# Mutating a nanobody against glycine cleavage system H protein

The target was the glycine cleavage system H protein from *Phenylobacterium zucineum*.

Target sequence: MRFTKDHEWVALDGDVATIGITAHAAEQLGDVVFVEVPEVGRQVKAGDAFAVVESVKAASDVYAPVTGEVVEANEALSGAPETVNAEPEAGGWFAKVRVADPAELDGLMDKAAYDAFVANS

Starting nanobody, numbered sequentially along its chain: DVQLVESGGGSVQAGGSLRLSCAASGKTSDIYAMGWFRQAPGKEREGVAAGRIGGRYLYYADSVKGRFTVSLDNAENTVYLQMNSLKPEDTALYYCAASVGRTGEILDPERYDYWGQGTQVTVSS

Backbone model:
Amino acid sequence: MRFTKDHEWVALDGDVATIGITAHAAEQLGDVVFVEVPEVGRQVKAGDAFAVVESVKAASDVYAPVTGEVVEANEALSGAPETVNAEPEAGGWFAKVRVADPAELDGLMDKAAYDAFVANS
Amino acid sequence: DVQLVESGGGSVQAGGSLRLSCAASGKTSDIYAMGWFRQAPGKEREGVAAGRIGGRYLYYADSVKGRFTVSLDNAENTVYLQMNSLKPEDTALYYCAASVGRTGEILDPERYDYWGQGTQVTVSS
């Protein structure tokens, strides 16, 4: 699992990356009340805003950590946005992206680097 | 750049109402959120009411919930604040603000990039 400075996580299986927000981000947001996931078939570039999360106090874009095509989106979040708080790094995933070059993830933080990043923020 | 022009401030007796409006002009396509902030003498600027452009949720300070209503007119790039049941403690300079920042707490003044000059609201007892 890889992490961004914007608190996204990425889990790669073959050429398909599953993407969500970290437990830290979900805690900082508070109770999530709305999630807008990307449309299937959308082409995204790393750094693009491709999802939105709103909580009882905050509204934030979620950025694509990788370049590729959205092949799946977690539509269950529209009816159960609290899943992001309950299972941020499991059932609370936002989208799956087919990545043309999986080596793109080598520039992202591993867990230890991310934990250090959060501790020093 | 974005320019913000507030109007609708004034003096009113406690229990009265005022409606503030704020028109945004310039590079308004970059605006992510808009809202109202206030600053009383000797106090820090605080969030009153705001929301994300195109969002469904509206955010209010606890001190104004049930009395104030914010509304955003995306087509007109205008934000309004209906203030009912005004109290002397609502006396402040009220600012319209716009954020191009795409993350964070909606009522945090540090999030906002553009500010109007402010309109005074004075509530007498």
């Amino acid at each position: 699992m890889r992490f961004t400075k914007d608190h996204e996580w990425v889990a790669l299986d073959g050429d398909v990356a599953t993407i969500g927000i970290t437990a830290h981000a979900a805690e900082q947001l508070g109770d999530v009340v709305f999630v807008e996931v990307p449309e299937v078939g959308r082409q995204v570039k790393a750094g693009d805003a491709f999802a939105v999360v709103e909580s009882v106090k905050a509204a934030s874009d979620v950025y694509a950590p990788v370049t590729g095509e959205v092949v799946e989106a977690n539509e269950a979040l529209s009816g159960a946005p609290e899943t992001v708080n309950a299972e941020p790094e499991a059932g609370g995933w936002f989208a799956k992206v087919r990545v043309a070059d999986p080596a793109e993830l080598d520039g992202l933080m591993d867990k230890a680097a991310y934990d250090a990043f959060v501790a020093n923020s | 750049d974005v320019q913000l022009v507030e109007s609708g401030g004034g003096s009113v007796q406690a229990g009265g109402s005022l409606r503030l409006s704020c028109a945004a002009s310039g590079k308004t396509s970059d605006i992510y959120a808009m809202g109202w902030f206030r600053q009383a003498p000797g106090k820090e600027r605080e969030g009153v009411a705001a929301g994300r452009i195109g969002g469904r949720y509206l955010y209010y300070a606890d001190s104004v919930k049930g009395r104030f209503t914010v509304s955003l007119d995306n087509a007109e790039n205008t934000v309004y604040l209906q203030m009912n049941s005004l109290k002397p403690e609502d006396t402040a300079l009220y600012y319209c603000a716009a954020s191009v920042g795409r993350t964070g707490e909606i009522l945090d003044p540090e999030r906002y990039d553009y500010w109007g000059q402010g309109t005074q609201v004075t509530v007498s007892s």

All complexes were modelled, so the structures and binding outcomes below are predictions, not measurements.

## The CDR3 backbone and nearby loop positions

Step 1, I106→Y in CDR3, gave a far poorer predicted binder. The nanobody's I106 had made a backbone-to-backbone hydrogen bond with target K57 and rested against target A58 and A59. The tyrosine variant could not be placed reliably on the target. A large ring may fit badly where the main chains come so close. The starting design remained the parent, the best design so far and the basis for the next mutation.

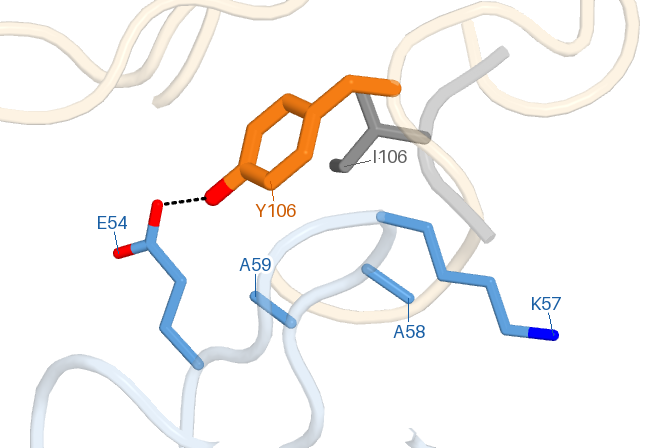
I106→Y beside target E54, K57, A58 and A59, with the old side chain in gray, the new one in orange and target residues in blue. In every panel, a dashed line is a polar contact in that particular model; the text follows the consensus of the predictions, so the two can differ.

Step 2 combined L58→P/V100→T, in CDR2 and CDR3, and the modelled interaction got stronger. Neither position held a lasting contact with the target before or after, and binder R52 stopped packing against target A59. The contacts do not explain the gain. Proline restricts the backbone and threonine adds a hydroxyl to a valine-like shape, so an effect on loop conformation is possible, though neither mutation can be credited alone. Both were carried forward.

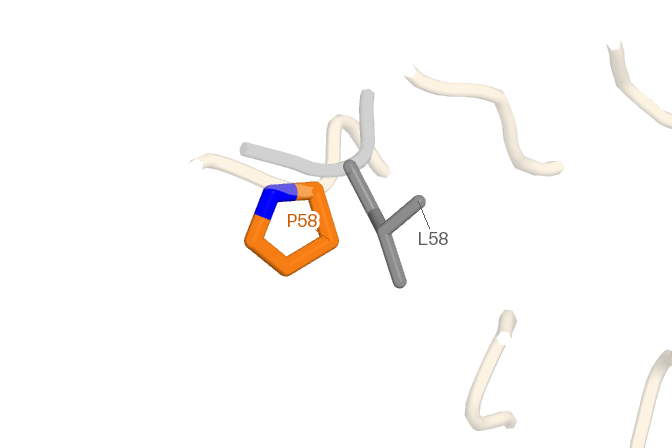
L58→P, with no target residue near enough to be drawn.

With R102→A in CDR3, step 3 produced a much poorer predicted binder. The alanine kept the backbone hydrogen bond to target D61 and still lay against that residue, but it could not form the arginine's salt bridge. Binder T103 also came away from target S60. Backbone pairing alone was apparently insufficient here, and the long, positive side chain probably helped seat the loop by the aspartate. R102 was retained.

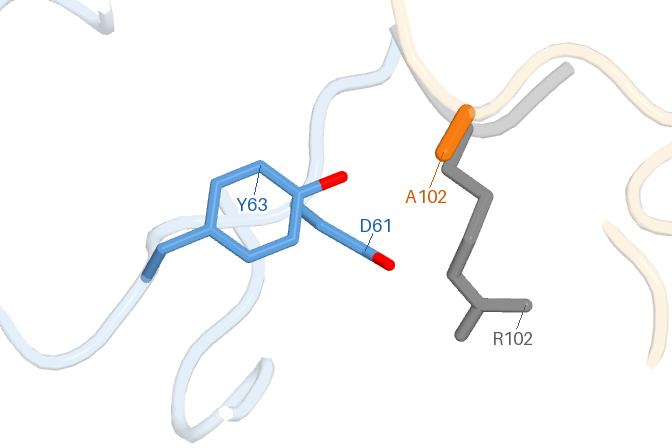
R102→A with target D61 and Y63.

In step 4, G55→N/R102→N weakened the modelled interaction greatly. In the parent, G55 of CDR2 only grazed target E54, while R102 engaged target D61 through both backbone and charge. The variant had no dependable docked position. Asparagine at 102 is too short and neutral to stand in for arginine, which fits the alanine result, but this step could not separate the two mutations. Both were dropped.

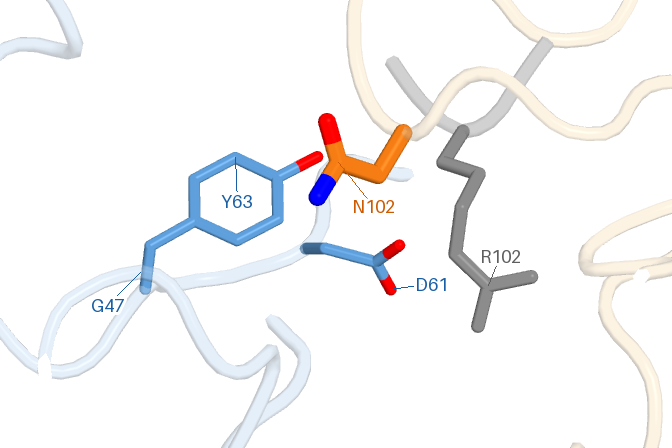
R102→N with target G47, D61 and Y63.

## The CDR1 and CDR2 tyrosines and the CDR3 stem

Step 5 placed I53→A/Y57→V in CDR2, and the result was a poorer predicted binder. Position 53 had no persistent target contact as either residue. Binder Y57 had lain on the hydrophobic side chains of target V33 and V56, whereas the smaller valine met target F34 and E54. Binder R52 lost a salt bridge to target E36, and the hydrogen bonds from binder G104 to target S60 and from binder R111 to the target A59 backbone disappeared. Such scattered losses suggest that the whole nanobody shifted, through either mutation or both. The parent stood.

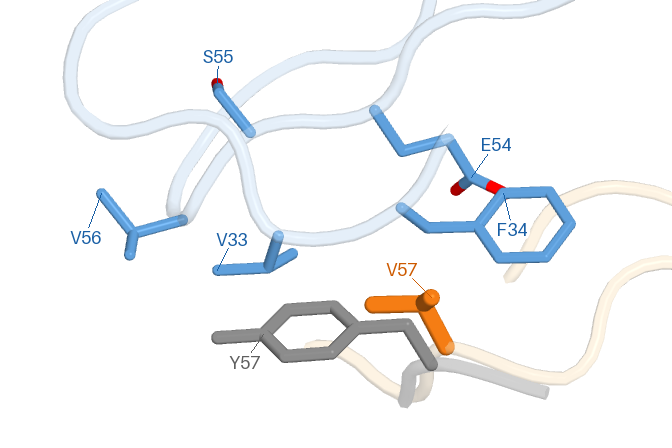
Y57→V among target V33, F34, E54, S55 and V56.

The modelled interaction got stronger in step 6, with S99→T near the start of CDR3. Neither serine nor threonine touched the target consistently, and the only change elsewhere was that binder I106 stopped packing on target A59. The contacts therefore offer no explanation, although the branched threonine might steady the base of the loop. T99 became part of the parent.

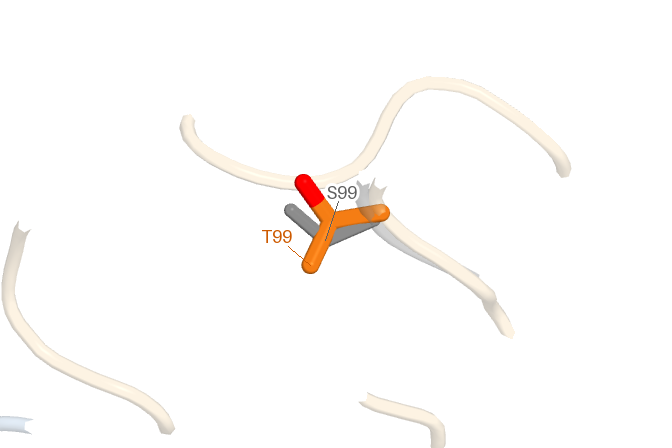
S99→T, with no target residue within drawing distance.

Step 7, Y32→H/G104→S, yielded a far poorer predicted binder. Y32 in CDR1 had packed against target A59 and D61 and hydrogen-bonded to both the side chain and backbone of D61. G104 in CDR3 had used its backbone to bond with target A59 and S60. The variant's placement was uncertain. Histidine may fall short of where the tyrosine hydroxyl reached, and serine may crowd a close backbone approach, but either could account for the loss. Neither was kept.

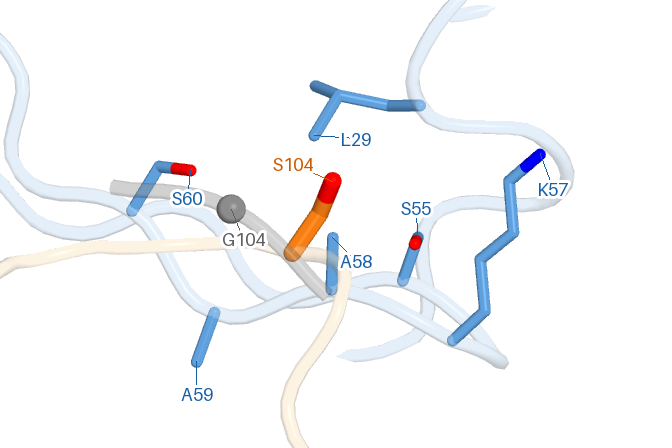
G104→S, laid onto the earlier design's pose, with target L29, S55, K57, A58, A59 and S60.

For step 8 the mutation was Y57→W, and the modelled interaction got weaker. Tryptophan still covered target V33 but gave up the tyrosine's contact with target V56. Binder I106 regained its packing on target A59, without rescuing the result. Together with the valine variant, this suggests that tyrosine's size and shape suited this small hydrophobic patch, and that extra ring surface was no help. Y57 stayed.

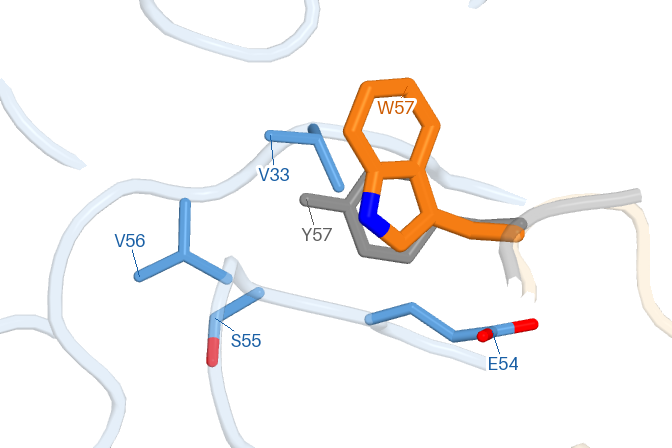
Y57→W with target V33, E54, S55 and V56.

## CDR2 and the far side of CDR3

Step 9 introduced G55→R in CDR2 and made a much poorer predicted binder. The glycine had only brushed target E54, and the arginine variant found no convincing position on the target. A positive charge might seem suited to target E54 and E36, but binder R52 already paired with them. A second arginine may have crowded that arrangement, or the loop may need glycine's backbone freedom. The parent was unchanged.

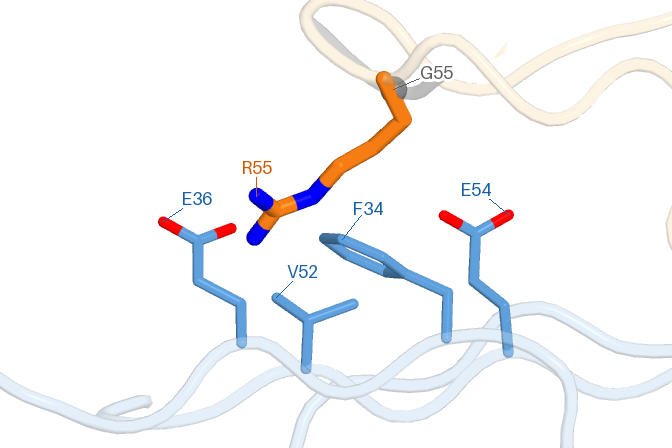
G55→R, laid onto the earlier design's pose, with target F34, E36, V52 and E54.

After Y32→L/Y59→W in step 10, the modelled interaction was far weaker. Binder Y32 had supplied hydrogen bonds to target D61. Y59 in CDR2 had hydrogen-bonded to target E54 and the backbones of target S55 and A58, while packing along target V56, K57 and A58. No trustworthy complex emerged for the variant. Both mutations removed a hydroxyl from a polar site, a plausible cause, though their shares are unknown. Both tyrosines were retained.

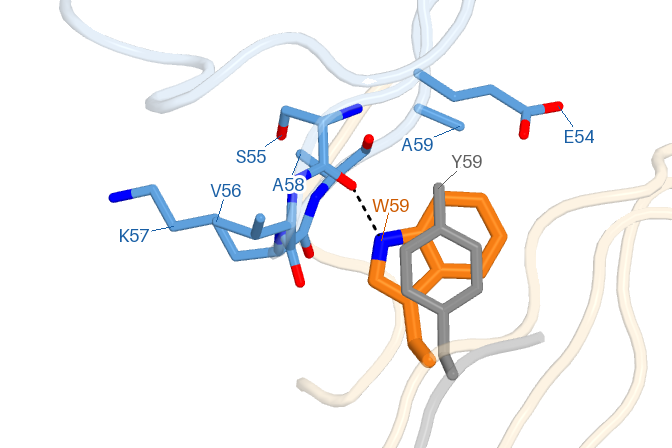
Y59→W with target E54, S55, V56, K57, A58 and A59.

Step 11, R111→F late in CDR3, gave a better predicted binder. The arginine had hydrogen-bonded to the backbone of target A59, while phenylalanine made no regular target contact. Around it, binder T103 gained a hydrogen bond to target S60, and binder I106 gained packing on target A58 and A59. Binder G104 lost its bond to target S60, and binder Y57 and Y59 lost packing on target V56 and A58, respectively. The benefit was probably indirect, perhaps from CDR3 settling differently against the target. F111 was carried forward.

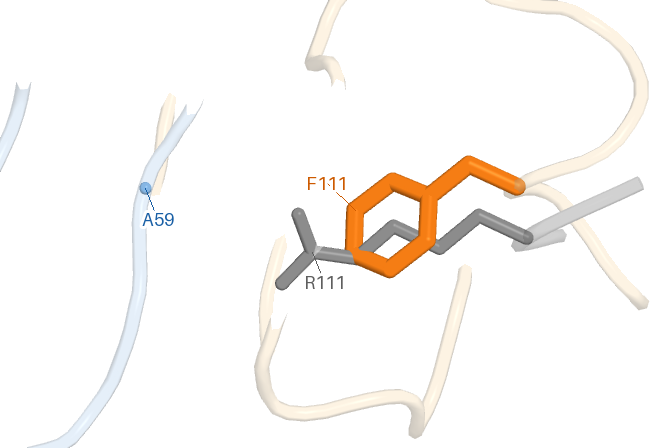
R111→F near target A59.

Y57→S/Y59→R, in step 12, left the modelled interaction much weaker. In the parent, binder Y57 covered target V33, and binder Y59 lay along target V56 and K57 while bonding to target E54 and the nearby backbone. The variant could not be docked with confidence. Serine offers little hydrophobic surface, and arginine would bring a flexible, positive side chain near target K57. Either could have disrupted the fit, and the pair was discarded.

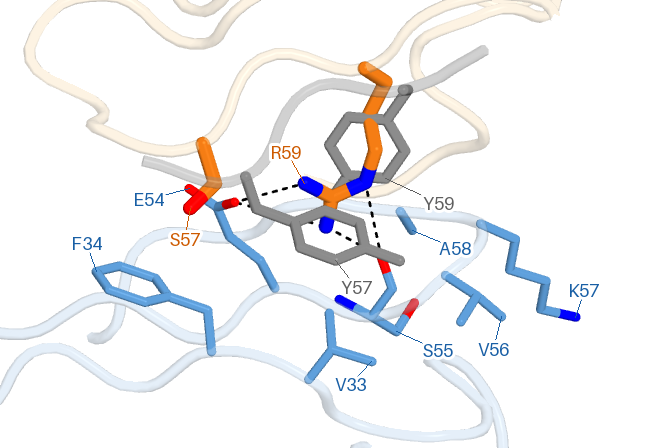
Y57→S/Y59→R with target V33, F34, E54, S55, V56, K57 and A58.

## Around target E54 and the adjoining loop

Step 13 tested R52→S in CDR2, which was a far poorer predicted binder. The arginine had formed salt bridges with target E36 and E54 and packed against target V52 and E54. With serine, no reliable binding arrangement appeared. A short, neutral side chain can neither span these glutamates nor offset their charge, which probably explains the loss. R52 remained.

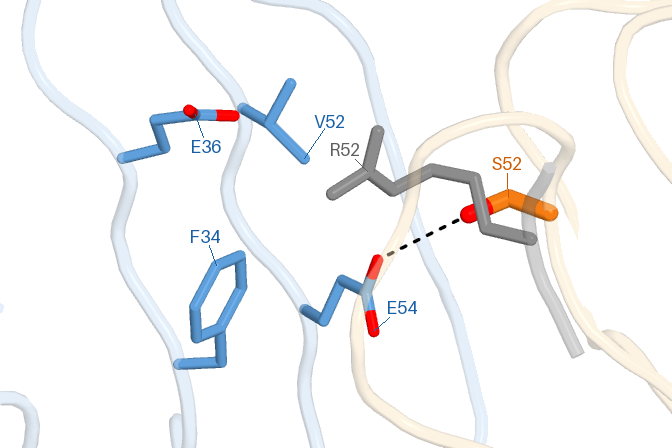
R52→S with target F34, E36, V52 and E54.

G55→N on its own, in step 14, made the modelled interaction weaker. The glycine's faint contact with target E54 vanished, and the neighbouring binder R56 came to rest on target F34. That hints at a rearranged loop and, with the arginine result, at a preference for glycine's small size or flexibility. The loss was milder than in step 4, suggesting that R102→N had contributed there, although the parents differed. G55 was kept.

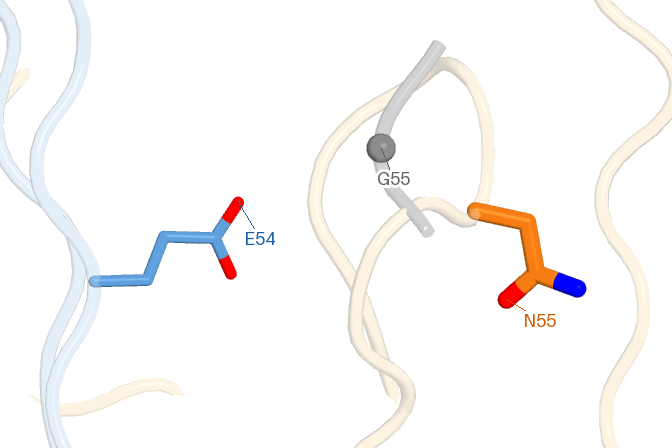
G55→N near target E54.

In step 15, R52→Y gave a markedly poorer predicted binder, by a wide margin. The arginine's salt bridges to target E36 and E54 were no longer possible, and the variant had no well-defined position on the target. Tyrosine offers bulk and a hydrogen-bond donor but no charge. Since both small and large neutral replacements fared badly, a positive charge with long reach seemed to be what this site needed. The parent stood.

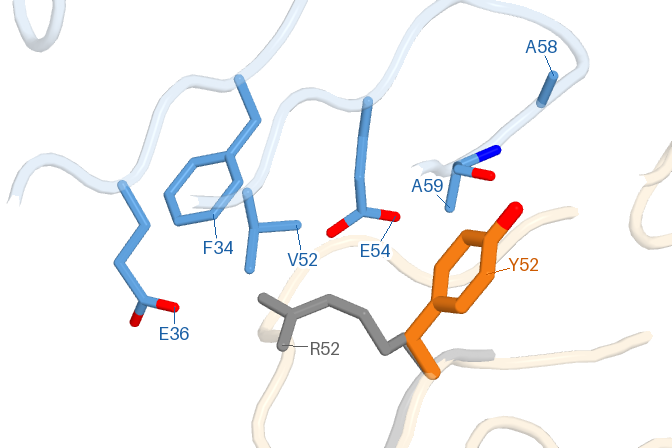
R52→Y, laid onto the earlier design's pose, with target F34, E36, V52, E54, A58 and A59.

Step 16 paired G55→F/I106→E, and the modelled interaction became far weaker. Binder G55 had skimmed target E54, while binder I106 had bonded to the target K57 backbone and packed on target A58 and A59. The variant's placement was unreliable. Phenylalanine added bulk where other side chains had been unfavorable, and glutamate put a charge against the alanines' nonpolar surface. Neither could be singled out, and neither was kept.

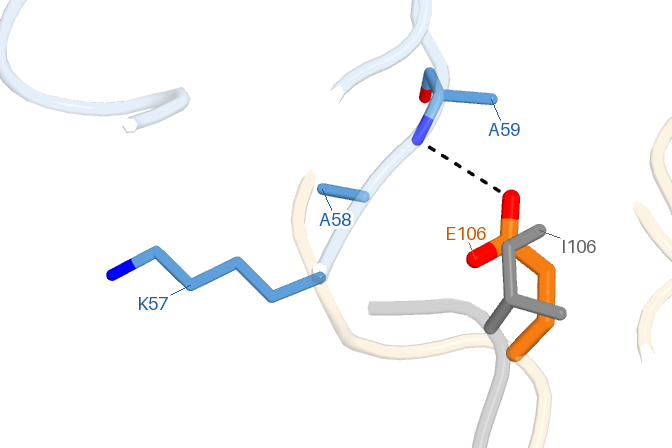
I106→E with target K57, A58 and A59.

## The interface as a whole

The best design came from step 11 and carried L58→P/S99→T/V100→T/R111→F. It was a far better predicted binder than the starting nanobody, with a confidently modelled interface, although none of its mutated residues held a steady target contact.

Final sequence: DVQLVESGGGSVQAGGSLRLSCAASGKTSDIYAMGWFRQAPGKEREGVAAGRIGGRYPYYADSVKGRFTVSLDNAENTVYLQMNSLKPEDTALYYCAATTGRTGEILDPEFYDYWGQGTQVTVSS

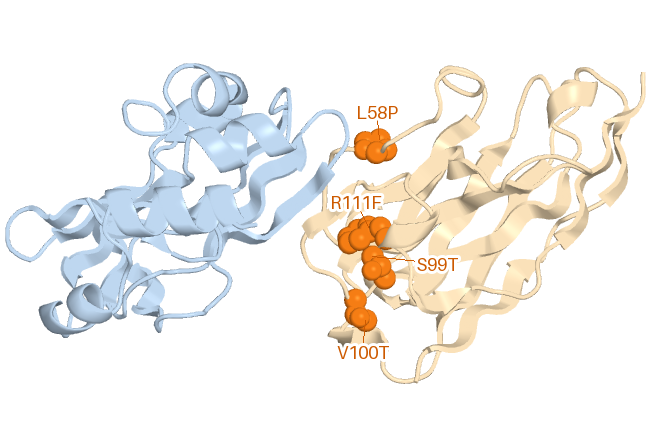
The final complex, with the target in pale blue, the binder in pale orange and the side chains that differ from the start as orange spheres.

The predictions favor a binder that follows the target's stretch from E54 to D61. In CDR3, binder R102, G104 and I106 paired their backbones with target D61, A59 and K57. Binder T103 hydrogen-bonded to target S60, and binder E105 formed a salt bridge with target K57, though neither was varied. Position 106 appears to suit a medium-sized hydrophobic side chain. Arginine was preferred at 102, even though its salt bridge to target D61 was absent from the final model.

In CDR2, the predictions favor a long, positive side chain at 52 for target E36 and E54, glycine at 55, and tyrosine at 57 over target V33. They also support keeping binder Y59 and Y32 for their ring packing and hydrogen bonds around target E54 and D61, along with G104, although these were only changed in combinations.

The changes to avoid are removing either arginine at 52 or 102, adding a side chain at 55, putting a bulky ring at 106, and replacing the contacting tyrosines. The predicted gains came from keeping those residues and adjusting the loop positions around them.